The target is a bacterial DUF4065 domain-containing protein.

Target sequence: MIISTTITQSLFYILKNTGTCDKLKLIKLLYLADKYHLIRYGRTILNDDYYAMEYGPVGTTVKDILSFDYPTNISKNEFEYLNKLIEKTGTYDYRAKNVDISLDMLSETDIEALDFIIKTFGDKESFELSEYTHKYPEWAQYEDLLKNGVTKRIHLRTEEFLSVLGDDDPIKMPDEHIDESRKILKSNTSYA

Starting nanobody, numbered sequentially along the chain: QVQLVESGGGSAQPGGSLRLSCAVSGSGFIIYSMGWFRQAPGKQRELVARIKRARGTINYADSVKGRFTISRDNGWNTVYLQSNSLKPEDSAVYYCNVKAIIFDTLGGENYWGQGTQVTVSS

The two are predicted to dock like this:
């Protein structure tokens, strides 16, 4: 599984198109891109492991990559590839390096999702994105537990991202489309 | 880490005014909300006013509505409490509170100032 390469290319693509971003913003943009892609195509881009936390969903592999912490959080090869594409401009701020690389881990639909999220959410501040993600059912169902301090984090199953969204939500799809995406997701997770 | 420094406390006559300030410094966090709490001797700490960053939403305790105004600077480095029409029952230690998102953990933390005394003579 080359999850970290896909994540690093996705981060690079976002940073190249939005400029400098902080850690929280990148985590939220990639969550939204995965939600977009799952709803439309029945799979995530990143295949990350997600937790609901007080300030919204967090992909833990994305969090680890953004630490730049070799060897504690990421491997030598992951760190070297990450460093080739992305630089820290502060402890928690990131910028794309000026390099010419192939985005060979990103499909056309992955790029579609990233482009949509960049256009729709790329200008928002990290704390605005945190607040925005609180409205989604996969997080909102746990709000009381997270805000009252009963727990710091709750594991999110990928199928929980397949939710019926309000008419004004930019990533919504008709119920029958979401049902088809659910079938695709179930087929992939049940494969032996 | 987050550091909070309150100032502006002191003594006032009934009907008078005081302006409290709380300077926030440090790194590794994003401010989520800022506010003021107070605690009189023998009483529980109570919310006075809070301002949330995302939408600028302000909440006041009923006991201070119309008399106290919370504000902040454009950079969210300082929160203020303009305390007008002061009453003896406003006498308390006032604590600055900051709720922050911590970049390392991506969790929330509450930070408290050391407190500043406000005394309104009866």
């Amino acid at each position: 599984m080359i999850i970290s390469t896909t994540i690093t290319q996705s981060l690079f693509y976002i940073l190249k198109n939005t400029g400098t971003c902080d850690k929280l913003k990148l985590i939220k943009l990639l969550y939204l891109a995965d939600k977009y892609h799952l709803i439309r195509y029945g799979r995530t881009i990143l295949n990350d492991d997600y937790y609901a936390m007080e300030y919204g969903p967090v992909g833990t592999t994305v969090k680890d990559i953004l630490s730049f912490d070799y060897p504690t959080n990421i491997s030598k090869n992951e760190f070297e590839y990450l460093n080739k594409l992305i630089e820290k401009t502060g402890t928690y701020d990131y910028r794309a390096k000026n390099v010419d690389i192939s985005l060979d881990m990103l499909s056309e639909t992955d790029i579609e999702a990233l482009d949509f999220i960049i256009k729709t959410f790329g200008d928002k501040e990290s704390f605005e994105l945190s607040e925005y993600t609180h409205k989604y059912p996969e997080w909102a169902q746990y709000e009381d537990l997270l805000k009252n301090g009963v727990t710091k984090r709750i594991h999110l199953r990928t199928e929980e991202f397949l939710s019926v969204l309000g008419d004004d939500d930019p990533i919504k799809m008709p119920d029958e489309h979401i049902d088809e995406s659910r079938k695709i997701l179930k087929s992939n997770t049940s494969y032996a | 880490q987050v550091q909070l420094v309150e100032s502006g406390g002191g003594s006032a006559q009934p009907g008078g005014s005081l302006r409290l300030s709380c300077a926030v410094s440090g790194s590794g966090f994003i401010i989520y909300s800022m506010g003021w709490f107070r605690q009189a001797p023998g009483k529980q700490r109570e919310l006075v006013a809070r301002i949330k960053r995302a939408r600028g939403t302000i909440n006041y305790a009923d006991s201070v509505k119309g008399r106290f105004t919370i504000s902040r600077d454009n950079g969210w480095n300082t929160v203020y409490l303009q305390s007008n029409s002061l009453k003896p029952e406003d006498s308390a230690v006032y604590y600055c509170n900051v709720k922050a998102i911590i970049f390392d953990t991506l969790g929330g933390e509450n930070y408290w100032g050391q407190g500043t005394q406000v005394t309104v003579s009866s």

All structures and outcomes here are computed predictions, with no experimental confirmation.

## Mutant 1

The starting binder has no reliable pose, so the contacts of its Ile30 (CDR1) and Lys52 (CDR2) are unknown. Following I30W/K52Q, how does predicted binding compare?

Prediction: It binds worse than the start, which remains the running best. The mutant adds bulk and removes a positive charge, but offers no dependable pose to explain the drop.

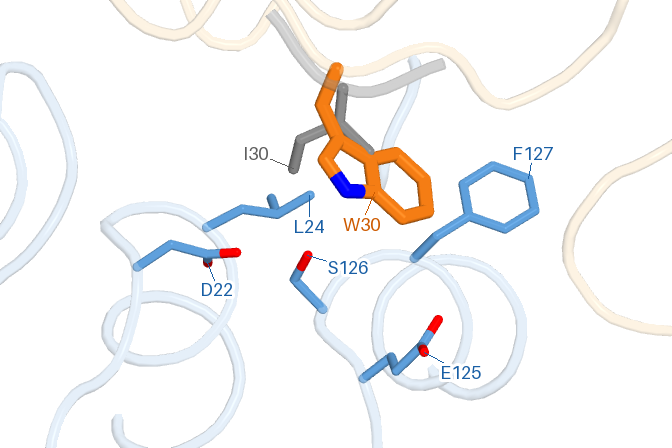
I30W, with the old side chain gray, the new one orange, and target residues including Asp22, Leu24 and Phe127 blue. Each close-up shows one of several predicted models, with close polar atoms joined by dashes; some don't hold up in repeat predictions, and the text doesn't count them.

## Mutant 2

Binder Tyr32 (CDR1) and Gly107 (CDR3) likewise have no known partners. Could Y32L/G107A tighten the predicted hold?

Prediction: No, the hold is looser. The binder's placement stays uncertain, and so does the cause.

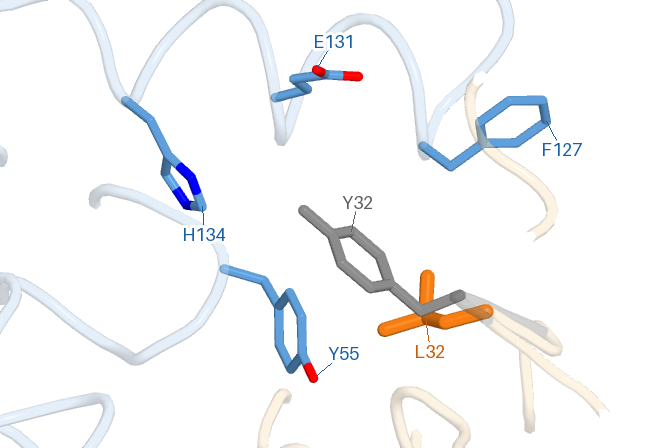
Y32L with target Tyr55, Phe127, Glu131 and His134.

## Mutant 3

I30F/T105L/L106W enlarges one CDR1 and two CDR3 side chains, all with unknown contacts. Keep or toss?

Prediction: Toss; modelled binding worsens. The extra hydrophobic bulk yields no trustworthy pose, and no single replacement can be blamed.

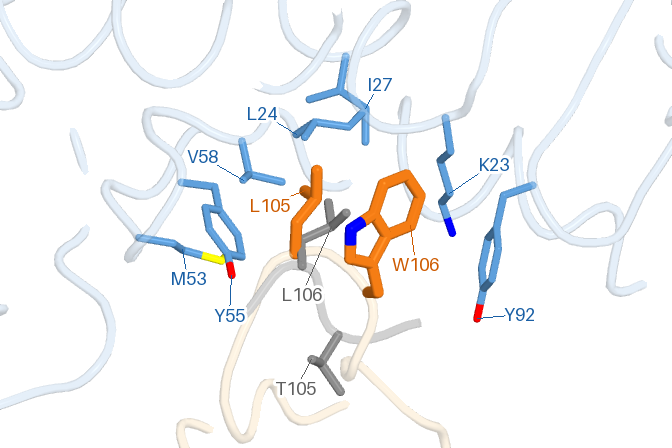
T105L/L106W with target residues including Lys23, Ile27, Met53 and Val58.

## Mutant 4

Y32S trades the binder's aromatic ring, its partners still unknown, for a small polar side chain. Would I regret ordering it?

Prediction: Probably; computed binding gets worse. Without a credible pose, contacts cannot say why.

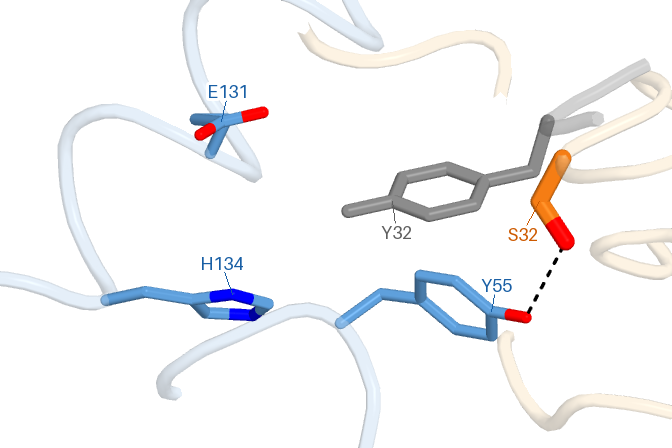
Y32S with target Tyr55, Glu131 and His134.

## Mutant 5

I101M/F103I/G107E changes three CDR3 residues with no established contacts. Does it improve predicted binding?

Prediction: Yes, binding goes up greatly, and this becomes the running best.

A well-defined pose appears. Binder Met101 rests against target Leu24, Tyr55, Tyr92 and Phe127. Binder Ile103 meets target Thr91 and Tyr92 and makes a backbone hydrogen bond to Lys23, while binder Glu107 lies against target Met53 and Lys152. Flexible methionine may suit that largely aromatic patch, but the credit belongs to the replacements as a group.

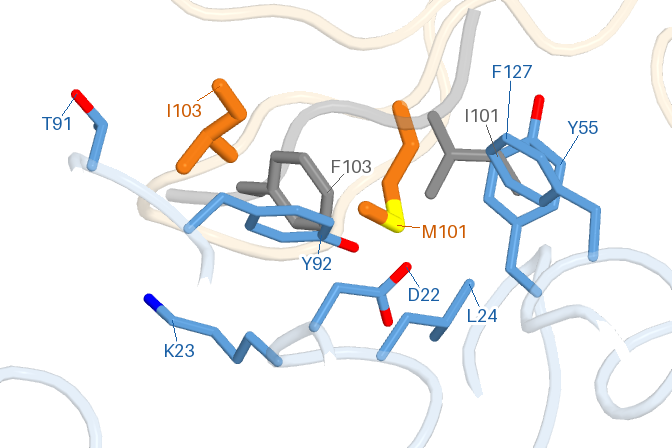
I101M/F103I with target residues including Lys23, Leu24, Tyr55, Tyr92 and Phe127.

## Mutant 6

Binder Ile30 touches target Tyr92 and Phe127, and binder Arg55 (CDR2) touches target Glu128. Could you tell me whether I30M/R55K is expected to improve or spoil binding?

Prediction: It improves binding, and both replacements carry forward.

Both new side chains keep the same partners. Elsewhere, binder Leu106 gains contact with target Lys23, binder Ala100 loses its backbone hydrogen bond to target Tyr55, and binder Glu107 leaves target Met53. Unbranched methionine may fit the rings better, though the contacts do not clearly explain the gain.

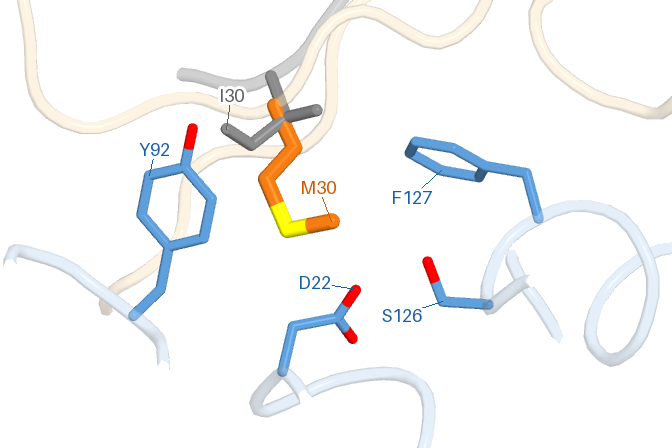
I30M with target Asp22, Tyr92, Ser126 and Phe127.

## Mutant 7

Binder Tyr32 sits against target Tyr55, Phe127 and Glu131, hydrogen bonding to the last. Binder Lys55 touches target Glu128, and binder Asp104 (CDR3) grazes target Lys23 and Lys63. Following Y32I/K55S/D104E, how does predicted binding compare with the running best?

Prediction: It binds far worse.

Binder Ile32 keeps the aromatic partners but loses target Glu131, and binder Ser55 has no lasting contact. The binder's Lys52 also loses its salt bridge to target Glu131, while its Met30 and Arg53 leave target Tyr92 and Phe127, respectively. Target Lys23 gains a backbone hydrogen bond with binder Glu104 and contact with binder Ile103, apparently too little to offset the losses in CDR1 and CDR2.

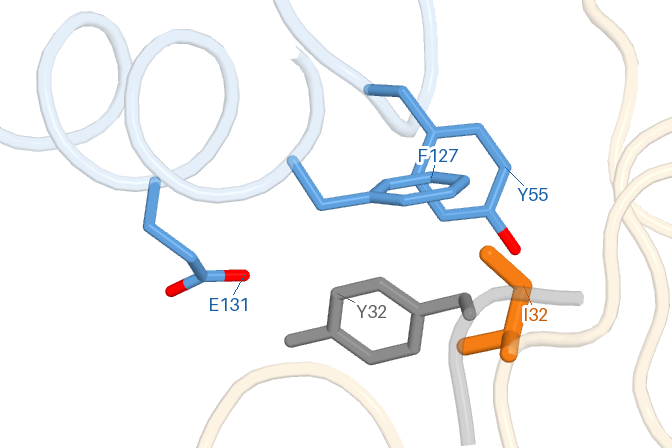
Y32I with target Tyr55, Phe127 and Glu131.

## Mutant 8

Binder Met30 leans on target Tyr92 and Phe127, and binder Gly108 (CDR3) makes a backbone hydrogen bond to target Lys152. Could M30Q/G108M give a tighter hold?

Prediction: No, the modelled hold is far looser, and the pose becomes unreliable. Polar glutamine may suit the rings poorly, or the loop may need glycine's flexibility; this mutant cannot separate the two.

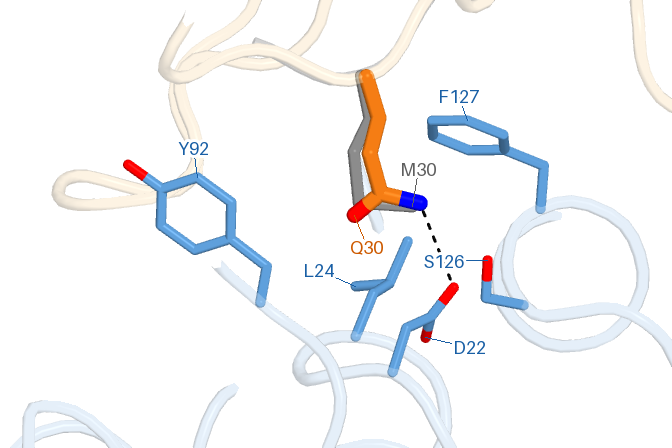
M30Q with target residues including Tyr92 and Phe127.

## Mutant 9

Binder Thr105 (CDR3) only brushes target Met53 and Lys63. T105L: keep or toss?

Prediction: Either. Computed binding is about the same, and the running best keeps threonine.

Leucine brushes the same residues, probably burying little extra surface. The backbone hydrogen bond of binder Gly108 moves from target Lys152 to Glu54, and that between binder Ile103 and target Lys23 disappears, at no evident net cost.

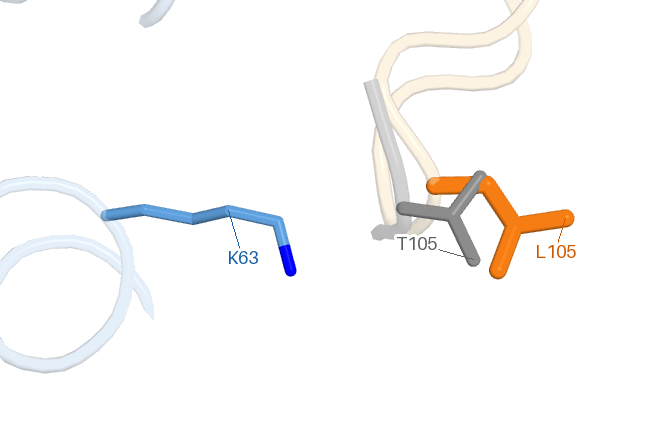
T105L with target Lys63.

## Mutant 10

Binder Tyr32 contacts target Tyr55 and Phe127 and hydrogen bonds to Glu131, while binder Thr105 skims target Met53 and Lys63. Is Y32F/T105E something I'd regret ordering?

Prediction: Probably; expected binding gets worse.

Binder Phe32 keeps the aromatic contacts but, lacking a hydroxyl, loses target Glu131. Binder Glu105 stays peripheral. Binder Glu107 gains a salt bridge with target Lys152, and binder Gly108 again switches to target Glu54. Leaving position 32 without a hydrogen bond may be the cost, though the new charge could also matter.

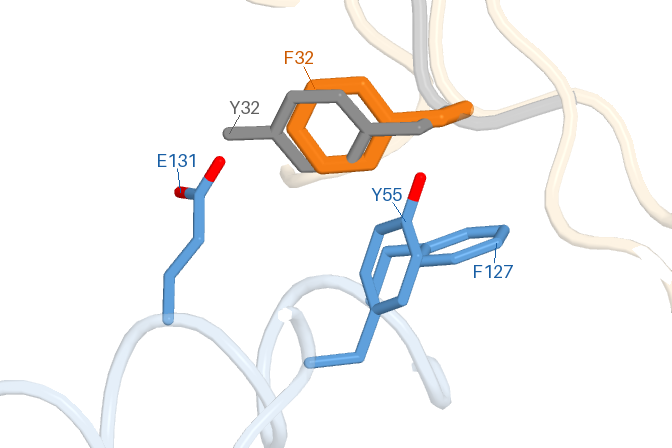
Y32F with target Tyr55, Phe127 and Glu131.

## Mutant 11

Binder Tyr32 engages target Tyr55, Phe127 and Glu131, whereas binder Ala100 (CDR3) scarcely reaches that Tyr55. Does Y32K/A100F improve predicted binding?

Prediction: No, it binds worse.

Binder Lys32 touches both rings but forms no salt bridge with target Glu131. Binder Phe100 makes a backbone hydrogen bond to target Tyr55. Target Glu54 takes over the bond from binder Gly108 but loses its salt bridge with binder Lys99. The lost polar contacts may outweigh the gains.

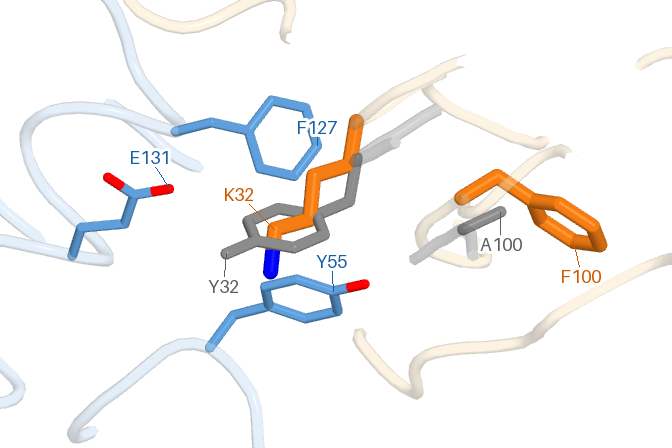
Y32K/A100F with target Tyr55, Phe127 and Glu131.

## Mutant 12

Binder Ala54 (CDR2) nestles against target Phe127 and Glu128, and binder Glu107 touches target Lys152. Would you expect A54K/E107V to improve or spoil binding?

Prediction: It spoils modelled binding severely.

Binder Lys54 gains a salt bridge with target Glu131 but leaves Phe127. Binder Val107 still touches target Lys152, which loses its hydrogen bond to binder Gly108. Lysine may be too large here, and valine cannot complement a positive charge; either could be responsible.

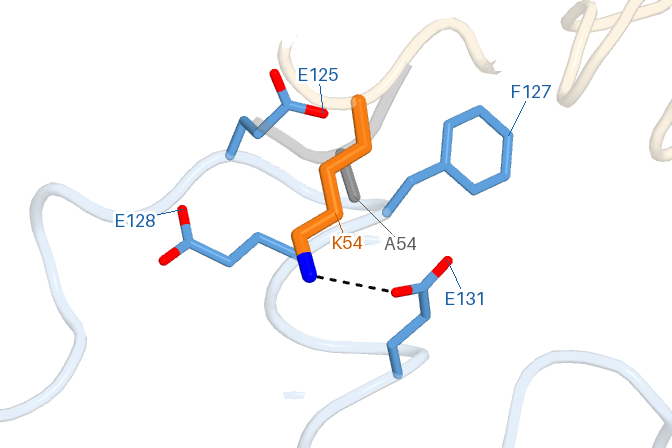
A54K with target Glu125, Phe127, Glu128 and Glu131.

## Mutant 13

Binder Tyr32 still lies against target Tyr55 and Phe127 and hydrogen bonds to Glu131. Following Y32D, how does predicted binding compare with the running best?

Prediction: It binds better and becomes the running best.

Binder Asp32 gives up target Glu131, keeps both aromatic contacts and hydrogen bonds to target Tyr55. That bond plausibly explains the gain, since isoleucine, phenylalanine and lysine lost the old bond without forming another, although each came with other replacements. Binder Gly108 switches to target Glu54, but also did so in mutants that brought no improvement.

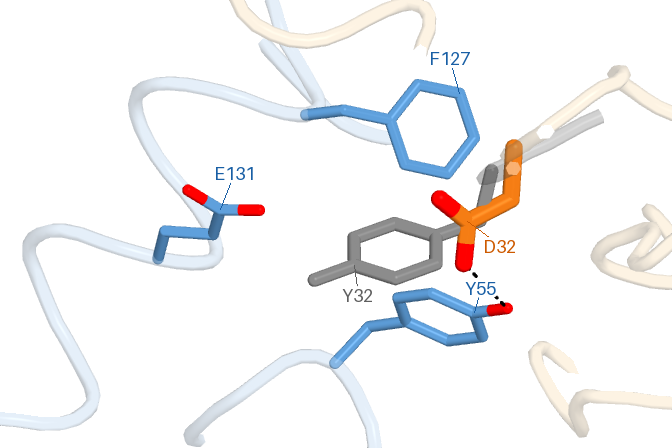
Y32D with target Tyr55, Phe127 and Glu131.

## Mutant 14

Binder Ile102 (CDR3) has no consistent target partner. Could I102D tighten the predicted hold?

Prediction: No, the hold stays similar, and isoleucine is retained.

Aspartate finds no partner either, which is probably why its charge is tolerated. Binder Ile103 gains contact with target Lys23, while binder Leu106 loses target Ile27.

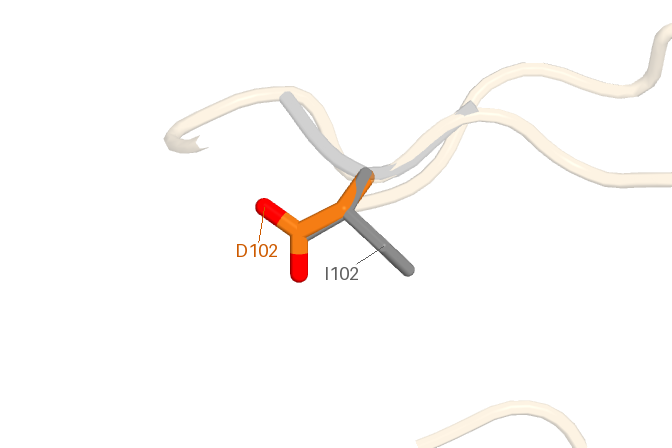
I102D, with no target residue near enough to draw.

## Mutant 15

Binder Leu106 (CDR3) sits among target Lys23, Ile27, Met53, Val58 and Lys63. L106W: keep or toss?

Prediction: Toss; computed binding worsens.

Tryptophan keeps those partners and adds target Leu24, but binder Ile103 loses its backbone hydrogen bond to target Lys23. T105L lost that bond without penalty, so crowding by the larger ring may be the better explanation.

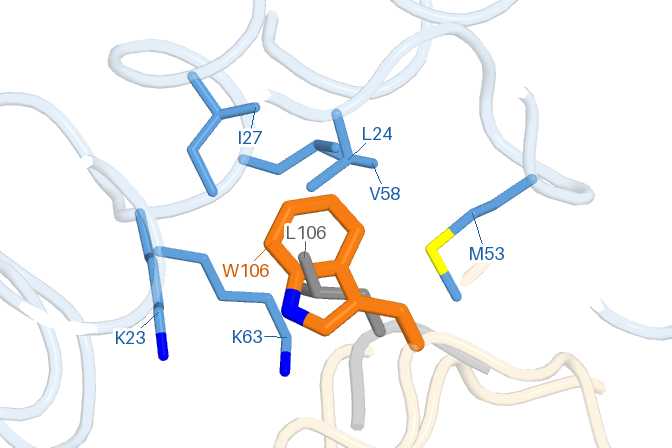
L106W with target Lys23, Leu24, Ile27, Met53, Val58 and Lys63.

## Which design comes out best?

The overall best carries I30M/Y32D/R55K/I101M/F103I/G107E. It has a confidently modelled interface and is predicted to bind far better than the start.

Final sequence: QVQLVESGGGSAQPGGSLRLSCAVSGSGFMIDSMGWFRQAPGKQRELVARIKRAKGTINYADSVKGRFTISRDNGWNTVYLQSNSLKPEDSAVYYCNVKAMIIDTLEGENYWGQGTQVTVSS

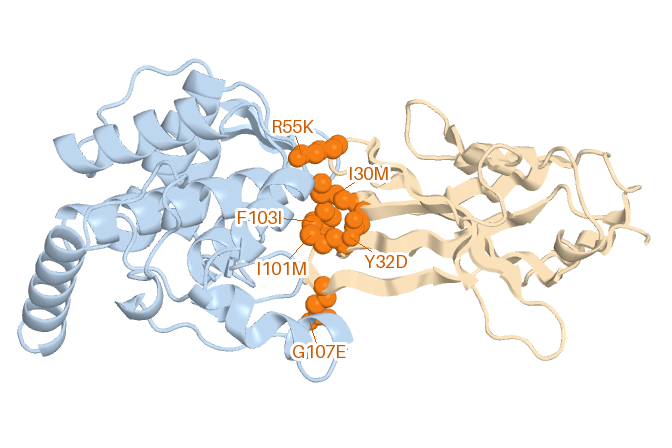
The final complex, with the target pale blue, the binder pale orange, and side chains that differ from the start as orange spheres.

## What does this target want from a binder?

The predictions favor medium-sized hydrophobic side chains. Binder Met30, Met101 and Ile103 together cover target Leu24, Tyr55, Tyr92 and Phe127, while binder Leu106 fits against target Ile27, Met53 and Val58.

Around these, they favor matched polar partners. Binder Asp32, the only improvement tested alone, hydrogen bonds to target Tyr55. Binder Lys52, Lys99 and Glu107 form salt bridges with target Glu131, Glu54 and Lys152, respectively. Binder Arg53 and the small Ala54 flank target Phe127, binder Lys55 reaches target Glu128, and CDR3 makes backbone hydrogen bonds to target Lys23, Lys63 and Glu54.

Binder positions 102 and 105 appear tolerant of the single replacements tried. The predictions argue against tryptophan at 106 and, less certainly because they came in combinations, against glutamine at 30, lysine at 54, serine at 55, valine at 107, methionine at 108, and side chains at 32 that make no hydrogen bond to the target.